Target, a DUF309 domain-containing protein from Thermoactinomycetaceae: MTEESRGYPDLYVQFLYYFNILRDYYECHEVLEELWLEEGRDPLWQGLLQIAVGLYHFRNENINGARKLLRVALNKLEPYPARCAGIHLGRLKQDARELLIRLEGFEEAPVRYQDLNIIVLEPELRQRVEALKQEKEGRDDAGR

Starting nanobody (VHH), numbered sequentially along its chain: EVQLVESGGGLVQAGGSLRLSCVASGIILGKNLMAWYRQPPGNERDWVATIGKKNTLYADSVKGRFTVSRDNAKNTLYLQMNSLEPEDTATYYCWDADNKIWGQGTLVTVSS

Backbone model:
């Protein structure tokens, strides 16, 4: 039986590109909100979206906004397994929890903004994200 | 240089209690961000609890039953586990997020 391409939604591939490569959290919000609506409002998509929005707030020095979004996101993501949707969701949750507790103590021990990364486990998904990266870089070289 | 050594695991009946210890050497734990994880047989490591400078976070599955604490005089992180259930059976690991070091683990088996 030939390996069948079980499509991750294009919107999800775009989310991973925006999150891991561009750090464009506005676009992360847009693509995952659309995916969330298309997928019956599965909390997985909203939880991932809220991590991105939390990082957006942190990067813009809105510490209270970052705390709130990360807290809500982690609550939504808690029931999902460590390996989920082709990614290491467990590691993302680990990193987000560590960030959240540091942000809760921010007044006493300020921390500098640092990106979080999503480890993409499934090779096909990783390849699709890389292909999207190459497509976008090719367009930029052509003067877009 | 940093070494974390867990102990206190063992066999316990459902409803029972255990206290796990994580002793650090090569560093002073101080207010390092620390966590407990557990790995059930045949599964991935699951988060249990995180302790920061002034606050803690707990997984929903252990909230109200487990308490993380530290004793800086003994350079030790603790996990008090009460009302244990068979689903708590796992190898428990200590994690120092500041130094990025795992312990070697201690096995907890909860029999029904």
């Amino acid at each position: 039986m030939t390996e069948e391409s079980r499509g991750y939604p294009d919107l999800y591939v775009q989310f991973l590109y925006y999150f891991n490569i561009l750090r464009d959290y506005y676009e992360c919000h847009e693509v995952l909100e659309e995916l969330w609506l298309e997928e019956g409002r599965d909390p997985l998509w909203q939880g991932l979206l809220q991590i991105a929005v939390g990082l957006y707030h942190f990067r813009n020095e809105n510490i209270n906004g970052a705390r709130k979004l990360l807290r809500v996101a982690l609550n939504k993501l808690e029931p999902y397994p460590a390996r989920c949707a082709g990614i290491h969701l467990g590691r993302l949750k680990q990193d987000a929890r560590e960030l959240l507790i540091r942000l809760e103590g921010f007044e006493e021990a300020p921390v500098r903004y640092q990106d979080l990364n999503i480890i993409v486990l499934e090779p096909e998904l990783r390849q699709r994200v890389e292909a999207l990266k190459q497509e976008k870089e090719g367009r930029d070289d052509a003067g877009r | 240089e940093v070494q974390l050594v867990e102990s206190g695991g063992g066999l316990v009946q459902a409803g029972g209690s255990l206290r796990l210890s994580c002793v650090a050497s090569g560093i002073i734990l101080g207010k390092n961000l620390m966590a407990w994880y557990r790995q059930p047989p045949g599964n991935e490591r699951d988060w249990v609890a995180t302790i920061g400078k002034k606050n803690t976070l707990y997984a929903d599955s252990v909230k109200g039953r487990f308490t993380v604490s530290r004793d800086n005089a003994k350079n030790t992180l603790y996990l008090q586990m009460n009302s244990l259930e068979p689903e708590d059976t796992a190898t428990y690991y200590c994690w120092d997020a500041d130094n990025k070091i795992w312990g070697q683990g201690t096995l907890v088996t909860v029999s029904s």

All structures and binding effects described here come from computation rather than measurement.

## Variant 1: L33R

The starting nanobody serves as the reference, the best design so far. Its CDR1 residue L33 rests against the target's E98, I101 and R102. Is the L33R version predicted to be a better binder than the reference?

Result: No, it is predicted to be a far poorer binder, and the substitution is dropped. The variant cannot be placed reliably on the target, so its contacts are unknown. Arginine could in principle pair with E98, but it probably suits the nonpolar I101 poorly and brings a positive charge close to R102.

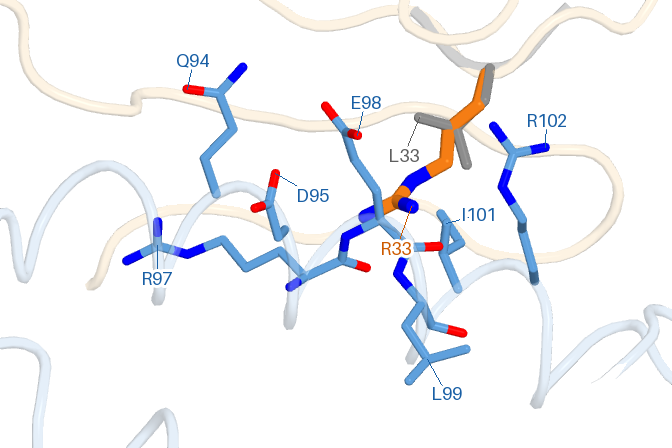
L33R overlaid on the reference pose near the target's E98, I101 and R102, with the old side chain gray, the new one orange and target residues blue. These views use one predicted model apiece and draw its polar contacts as dashes; only those that persist from model to model count as bonds in the text.

## Variant 2: L33N

Binder L33 lies against the same target patch of E98, I101 and R102. Estimate whether L33N improves, impairs or maintains binding.

Result: It likely impairs binding severely, so leucine stays. No dependable binding mode emerges. Asparagine is close to leucine in size but polar, which suggests that the site needs hydrophobic surface. Burying an amide against I101 would cost it hydrogen bonds to water and offer little in return.

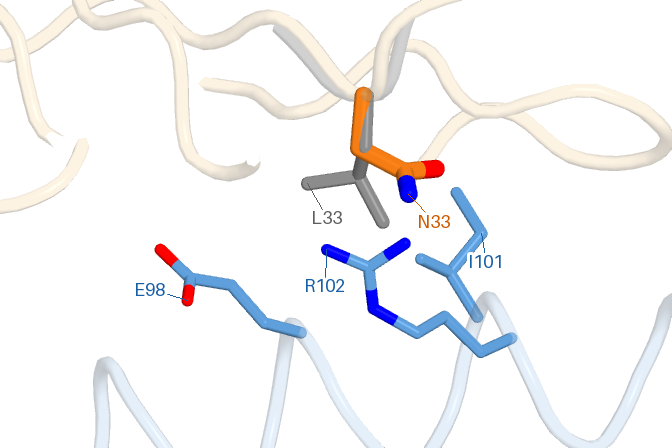
L33N overlaid on the reference pose beside the target's E98, I101 and R102.

## Variant 3: K54Y+A97D

Binder K54, in CDR2, lies against the target's E108 and forms a salt bridge with it. Binder A97, in CDR3, touches the target's E98. Does K54Y+A97D hurt predicted binding?

Result: Yes, it hurts predicted binding badly, and neither substitution is kept. The complex is too uncertain to show new contacts. Tyrosine cannot form lysine's salt bridge, and aspartate would put a negative charge beside E98. Either could be responsible, since they are tested together.

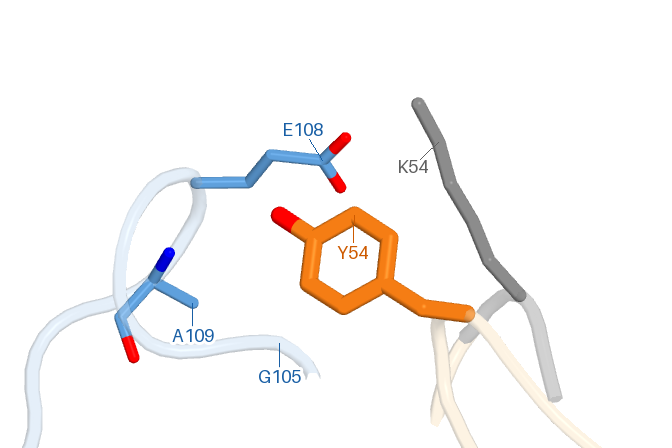
K54Y overlaid on the reference pose near the target's G105, E108 and A109.

## Variant 4: L33I

In the reference, binder L33 still meets the target's E98, I101 and R102. Is the L33I version expected to be a better binder?

Result: Yes, it is expected to be far better, and it becomes the reference. I33 rests on I101 and R102. Elsewhere, binder K100 gains a salt bridge to the target's E98, while binder T50 and N55 lose their packing against I101. Isoleucine is hydrophobic like leucine but branches closer to the backbone, a shape that may seat the nanobody better on the target helix. The contacts alone do not explain so large a gain.

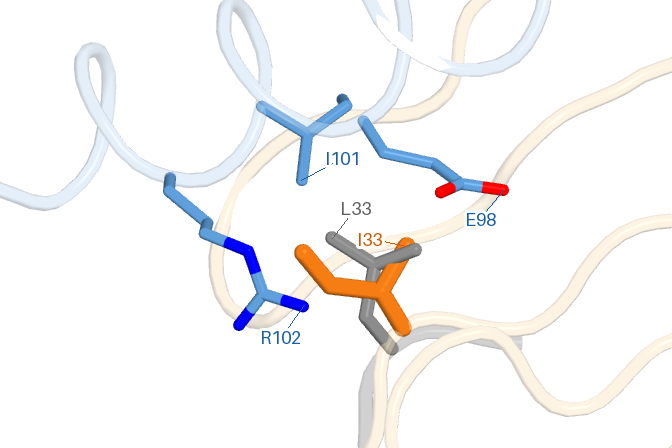
L33I with the target's E98, I101 and R102.

## Variant 5: G52W+K53R

In the binder's CDR2, G52 only grazes the target's I101, and K53 has marginal contact with the target's A109. Estimate whether G52W+K53R improves, impairs or maintains binding.

Result: It likely improves binding, and both substitutions join L33I in the reference. W52 spreads across the target's I101, R102, G105 and A109, while R53 forms a salt bridge with E108. Binder T50 and N55 regain their packing on I101, although N55 loses its hydrogen bond to the target's E104, and binder E44 loses its packing and salt bridge with the target's R83.

The small side chain of A109 and the absence of one at G105 plausibly leave room for a broad ring. The new charge pair may also help, and neither substitution can be credited alone.

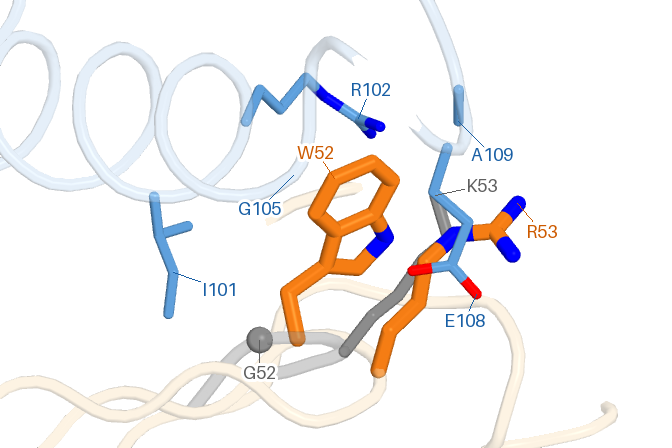
G52W+K53R with the target's I101, R102, G105, E108 and A109.

## Variant 6: D98Y

Binder D98, in CDR3, forms a salt bridge with the target's R102. Does D98Y hurt predicted binding?

Result: Yes, the predicted loss is large, and aspartate is retained. The variant finds no convincing position on the target. Tyrosine removes the negative charge that complements R102 and adds a bulky ring, so the likely causes are the lost salt bridge, crowding or both.

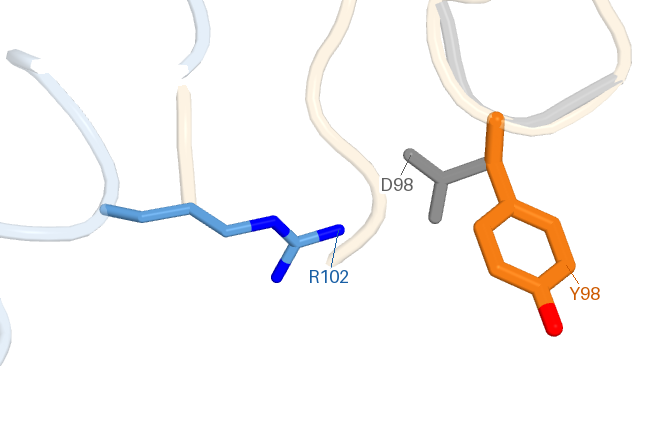
D98Y overlaid on the reference pose next to the target's R102.

## Variant 7: N55Y

Binder N55, in CDR2, now sits against the target's I101 and E104. Is the N55Y version predicted to bind better than the reference?

Result: Yes, it is predicted to be the better binder, and N55Y is carried forward. Y55 keeps those contacts, extends over the target's G105 and makes a hydrogen bond to E108. Tyrosine seems well matched to this mixed surface, with a ring to cover the helix and a hydroxyl that can reach an acidic side chain.

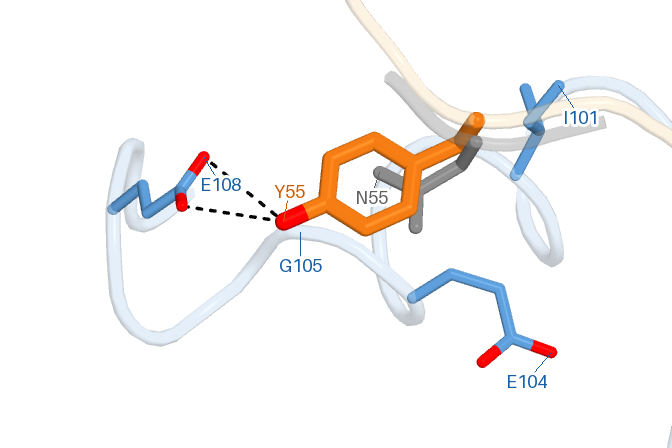
N55Y with the target's I101, E104, G105 and E108.

## Variant 8: L57M

Binder L57, in CDR2, nestles against the target's L100 and I101. Estimate whether L57M improves, impairs or maintains binding.

Result: It likely maintains binding, and the reference keeps leucine. M57 preserves the packing on L100 and I101 and also reaches the target's R97. Methionine appears to supply comparable hydrophobic cover, and the added contact brings no clear predicted benefit.

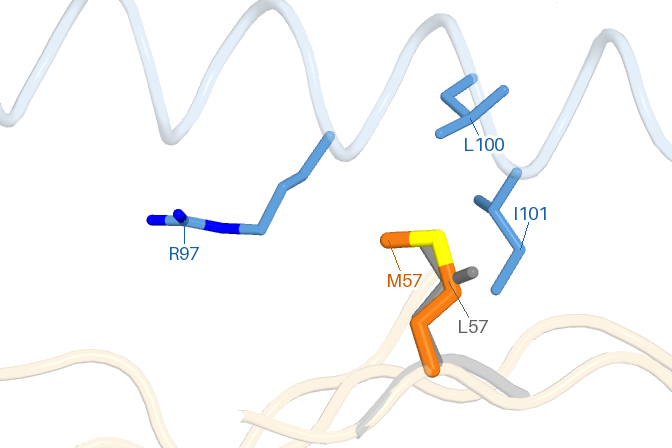
L57M with the target's R97, L100 and I101.

## Variant 9: T50V+R53Y

In CDR2, binder T50 leans on the target's I101. Binder R53, in the current reference, just brushes the target's A109. Does T50V+R53Y hurt predicted binding?

Result: Yes, it hurts predicted binding, and both substitutions are set aside. V50 touches the target's R97 as well as I101, while Y53 makes no lasting contact with the target. Losing a positive charge near the acidic E108 might matter, as might losing threonine's hydroxyl. The contacts do not settle which substitution is responsible.

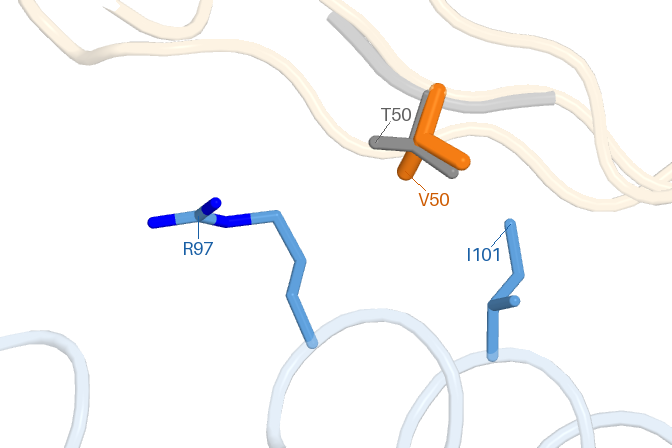
T50V with the target's R97 and I101.

## Variant 10: I51V

Binder I51, in CDR2, makes only glancing contact with the target's I101. Is the I51V version expected to be a better binder than the reference?

Result: No, the two are expected to be on par, so isoleucine stays. V51 is just as peripheral to I101. Trimming a methyl group probably matters little where the side chain contributes so little to the interface.

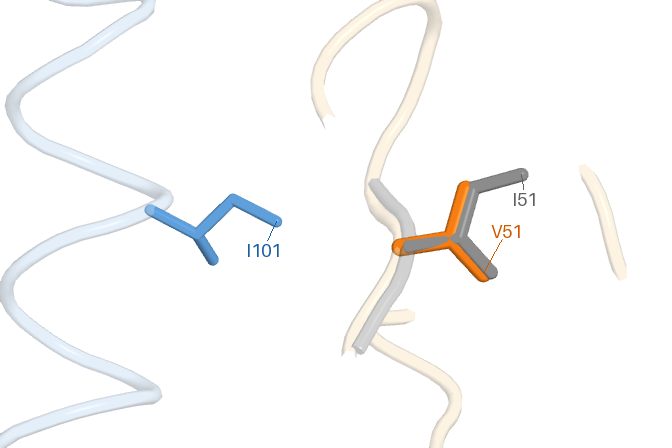
I51V near the target's I101.

## Variant 11: A97V

Binder A97, in CDR3, sits against the target's E98. Estimate whether A97V improves, impairs or maintains binding.

Result: It likely impairs binding, and alanine is kept. V97 still touches E98, but framework contacts disappear. Binder Y37 loses its hydrogen bond and packing with the target's Q94, and binder E44 no longer rests on the target's A82. The larger, branched side chain may nudge the nanobody out of position, which would explain losses away from the substitution.

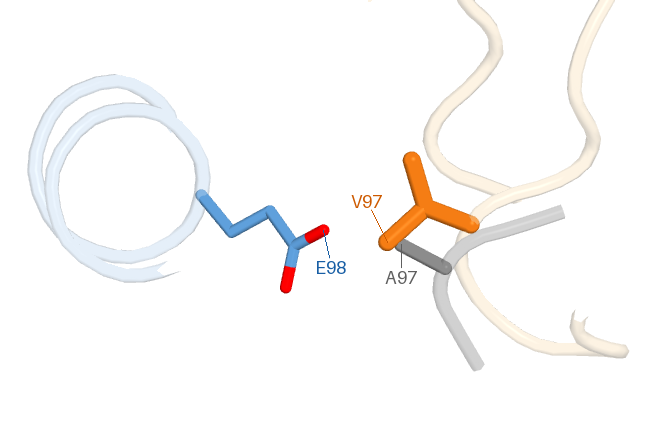
A97V beside the target's E98.

## Variant 12: L57T

Binder L57 covers the target's hydrophobic L100 and I101. Does L57T hurt predicted binding?

Result: Yes, predicted binding weakens, and the reference is unchanged. T57 loses L100 and scarcely reaches I101. Since methionine is tolerated here, the position seems to need a nonpolar side chain of sufficient length, and threonine is both shorter and more polar.

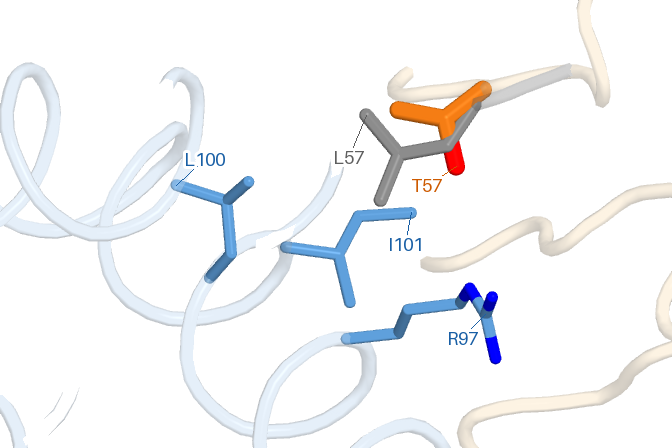
L57T with the target's R97, L100 and I101.

## Variant 13: Y55D

Binder Y55 lies across the target's I101, E104 and G105 and forms a hydrogen bond with E108. Is the Y55D version predicted to be a better binder than the reference?

Result: No, it is predicted to be much poorer, so tyrosine remains. The modelled complex is unreliable. Aspartate gives up the ring and would place a negative charge near E104 and E108. The similarly sized but neutral asparagine allows a defined interface in earlier references, which points to repulsion as part of the cause.

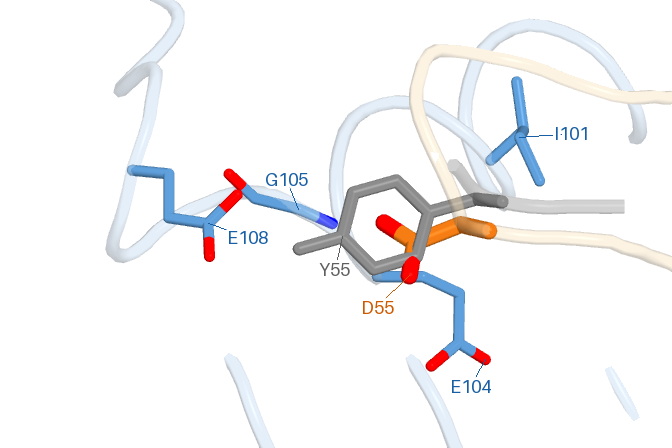
Y55D with the target's I101, E104, G105 and E108.

## Variant 14: I33Y+T56F

In the current reference, binder I33 in CDR1 contacts the target's E98, I101 and R102. Binder T56, in CDR2, only skims I101. Estimate whether I33Y+T56F improves, impairs or maintains binding.

Result: It likely impairs binding greatly, and neither substitution is adopted. No trustworthy arrangement of the two proteins appears. Tyrosine may be too bulky for position 33, where only leucine and isoleucine have fared well, but a contribution from T56F cannot be excluded.

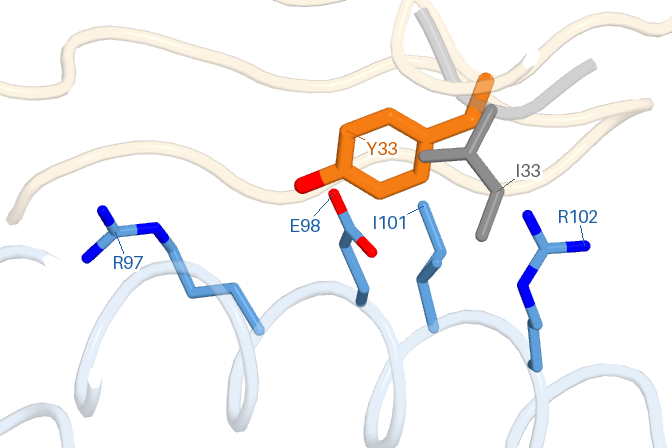
I33Y with the target's R97, E98, I101 and R102.

## Variant 15: K54F+W95G

Binder K54, in CDR2, is now only in slight contact with the target's E108. Binder W95, in CDR3, rests on the target's Q94 and makes a hydrogen bond to E98. Does K54F+W95G hurt predicted binding?

Result: Yes, it hurts predicted binding sharply, and the reference stands. How this variant would sit on the target is unresolved. Glycine removes tryptophan's packing surface and hydrogen bond donor and may loosen CDR3, while phenylalanine removes a positive charge near E108. Their separate effects are unknown.

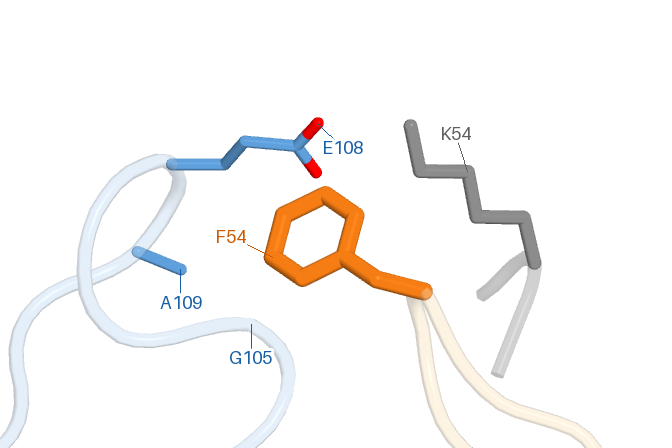
K54F overlaid on the reference pose near the target's G105, E108 and A109.

## The final design

The best design overall carries L33I+G52W+K53R+N55Y. It is predicted to bind far better than the starting nanobody, and its interface is modelled with confidence.

Final sequence: EVQLVESGGGLVQAGGSLRLSCVASGIILGKNIMAWYRQPPGNERDWVATIWRKYTLYADSVKGRFTVSRDNAKNTLYLQMNSLEPEDTATYYCWDADNKIWGQGTLVTVSS

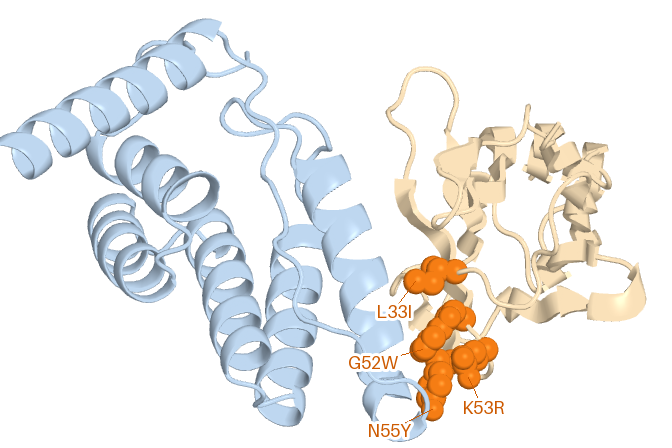
The whole final complex, with the target pale blue, the binder pale orange and the side chains that differ from the start as orange spheres.

## What this target wants

The predictions favor hydrophobic cover centered on the target's I101, which binder I33, T50, W52, Y55 and L57 all touch. Position 33 does best with a compact aliphatic side chain, especially isoleucine. Position 57 takes leucine or methionine, both long enough to reach the target's L100. Rings suit the open surface around the target's G105, with tyrosine at 55 bonding to E108 and tryptophan at 52, whose predicted benefit is seen only together with R53.

Around this core, the favored design matches the target's polar groups. Binder D98 pairs with the target's R102, binder K100 and W95 engage the target's E98, and a small alanine at 97 leaves framework Y37 in contact with the target's Q94. Framework E44, W47 and D60 extend the interface to the target's A82, R97 and E78, respectively, though their importance is untested.

The predictions disfavor arginine or asparagine at binder position 33, aspartate at 55, threonine at 57, valine at 97 and tyrosine in place of D98. With less certainty, because the substitutions come in pairs, they also argue against tyrosine at 33, aspartate at 97, aromatic replacements for R53 or K54, and removing the side chain of W95.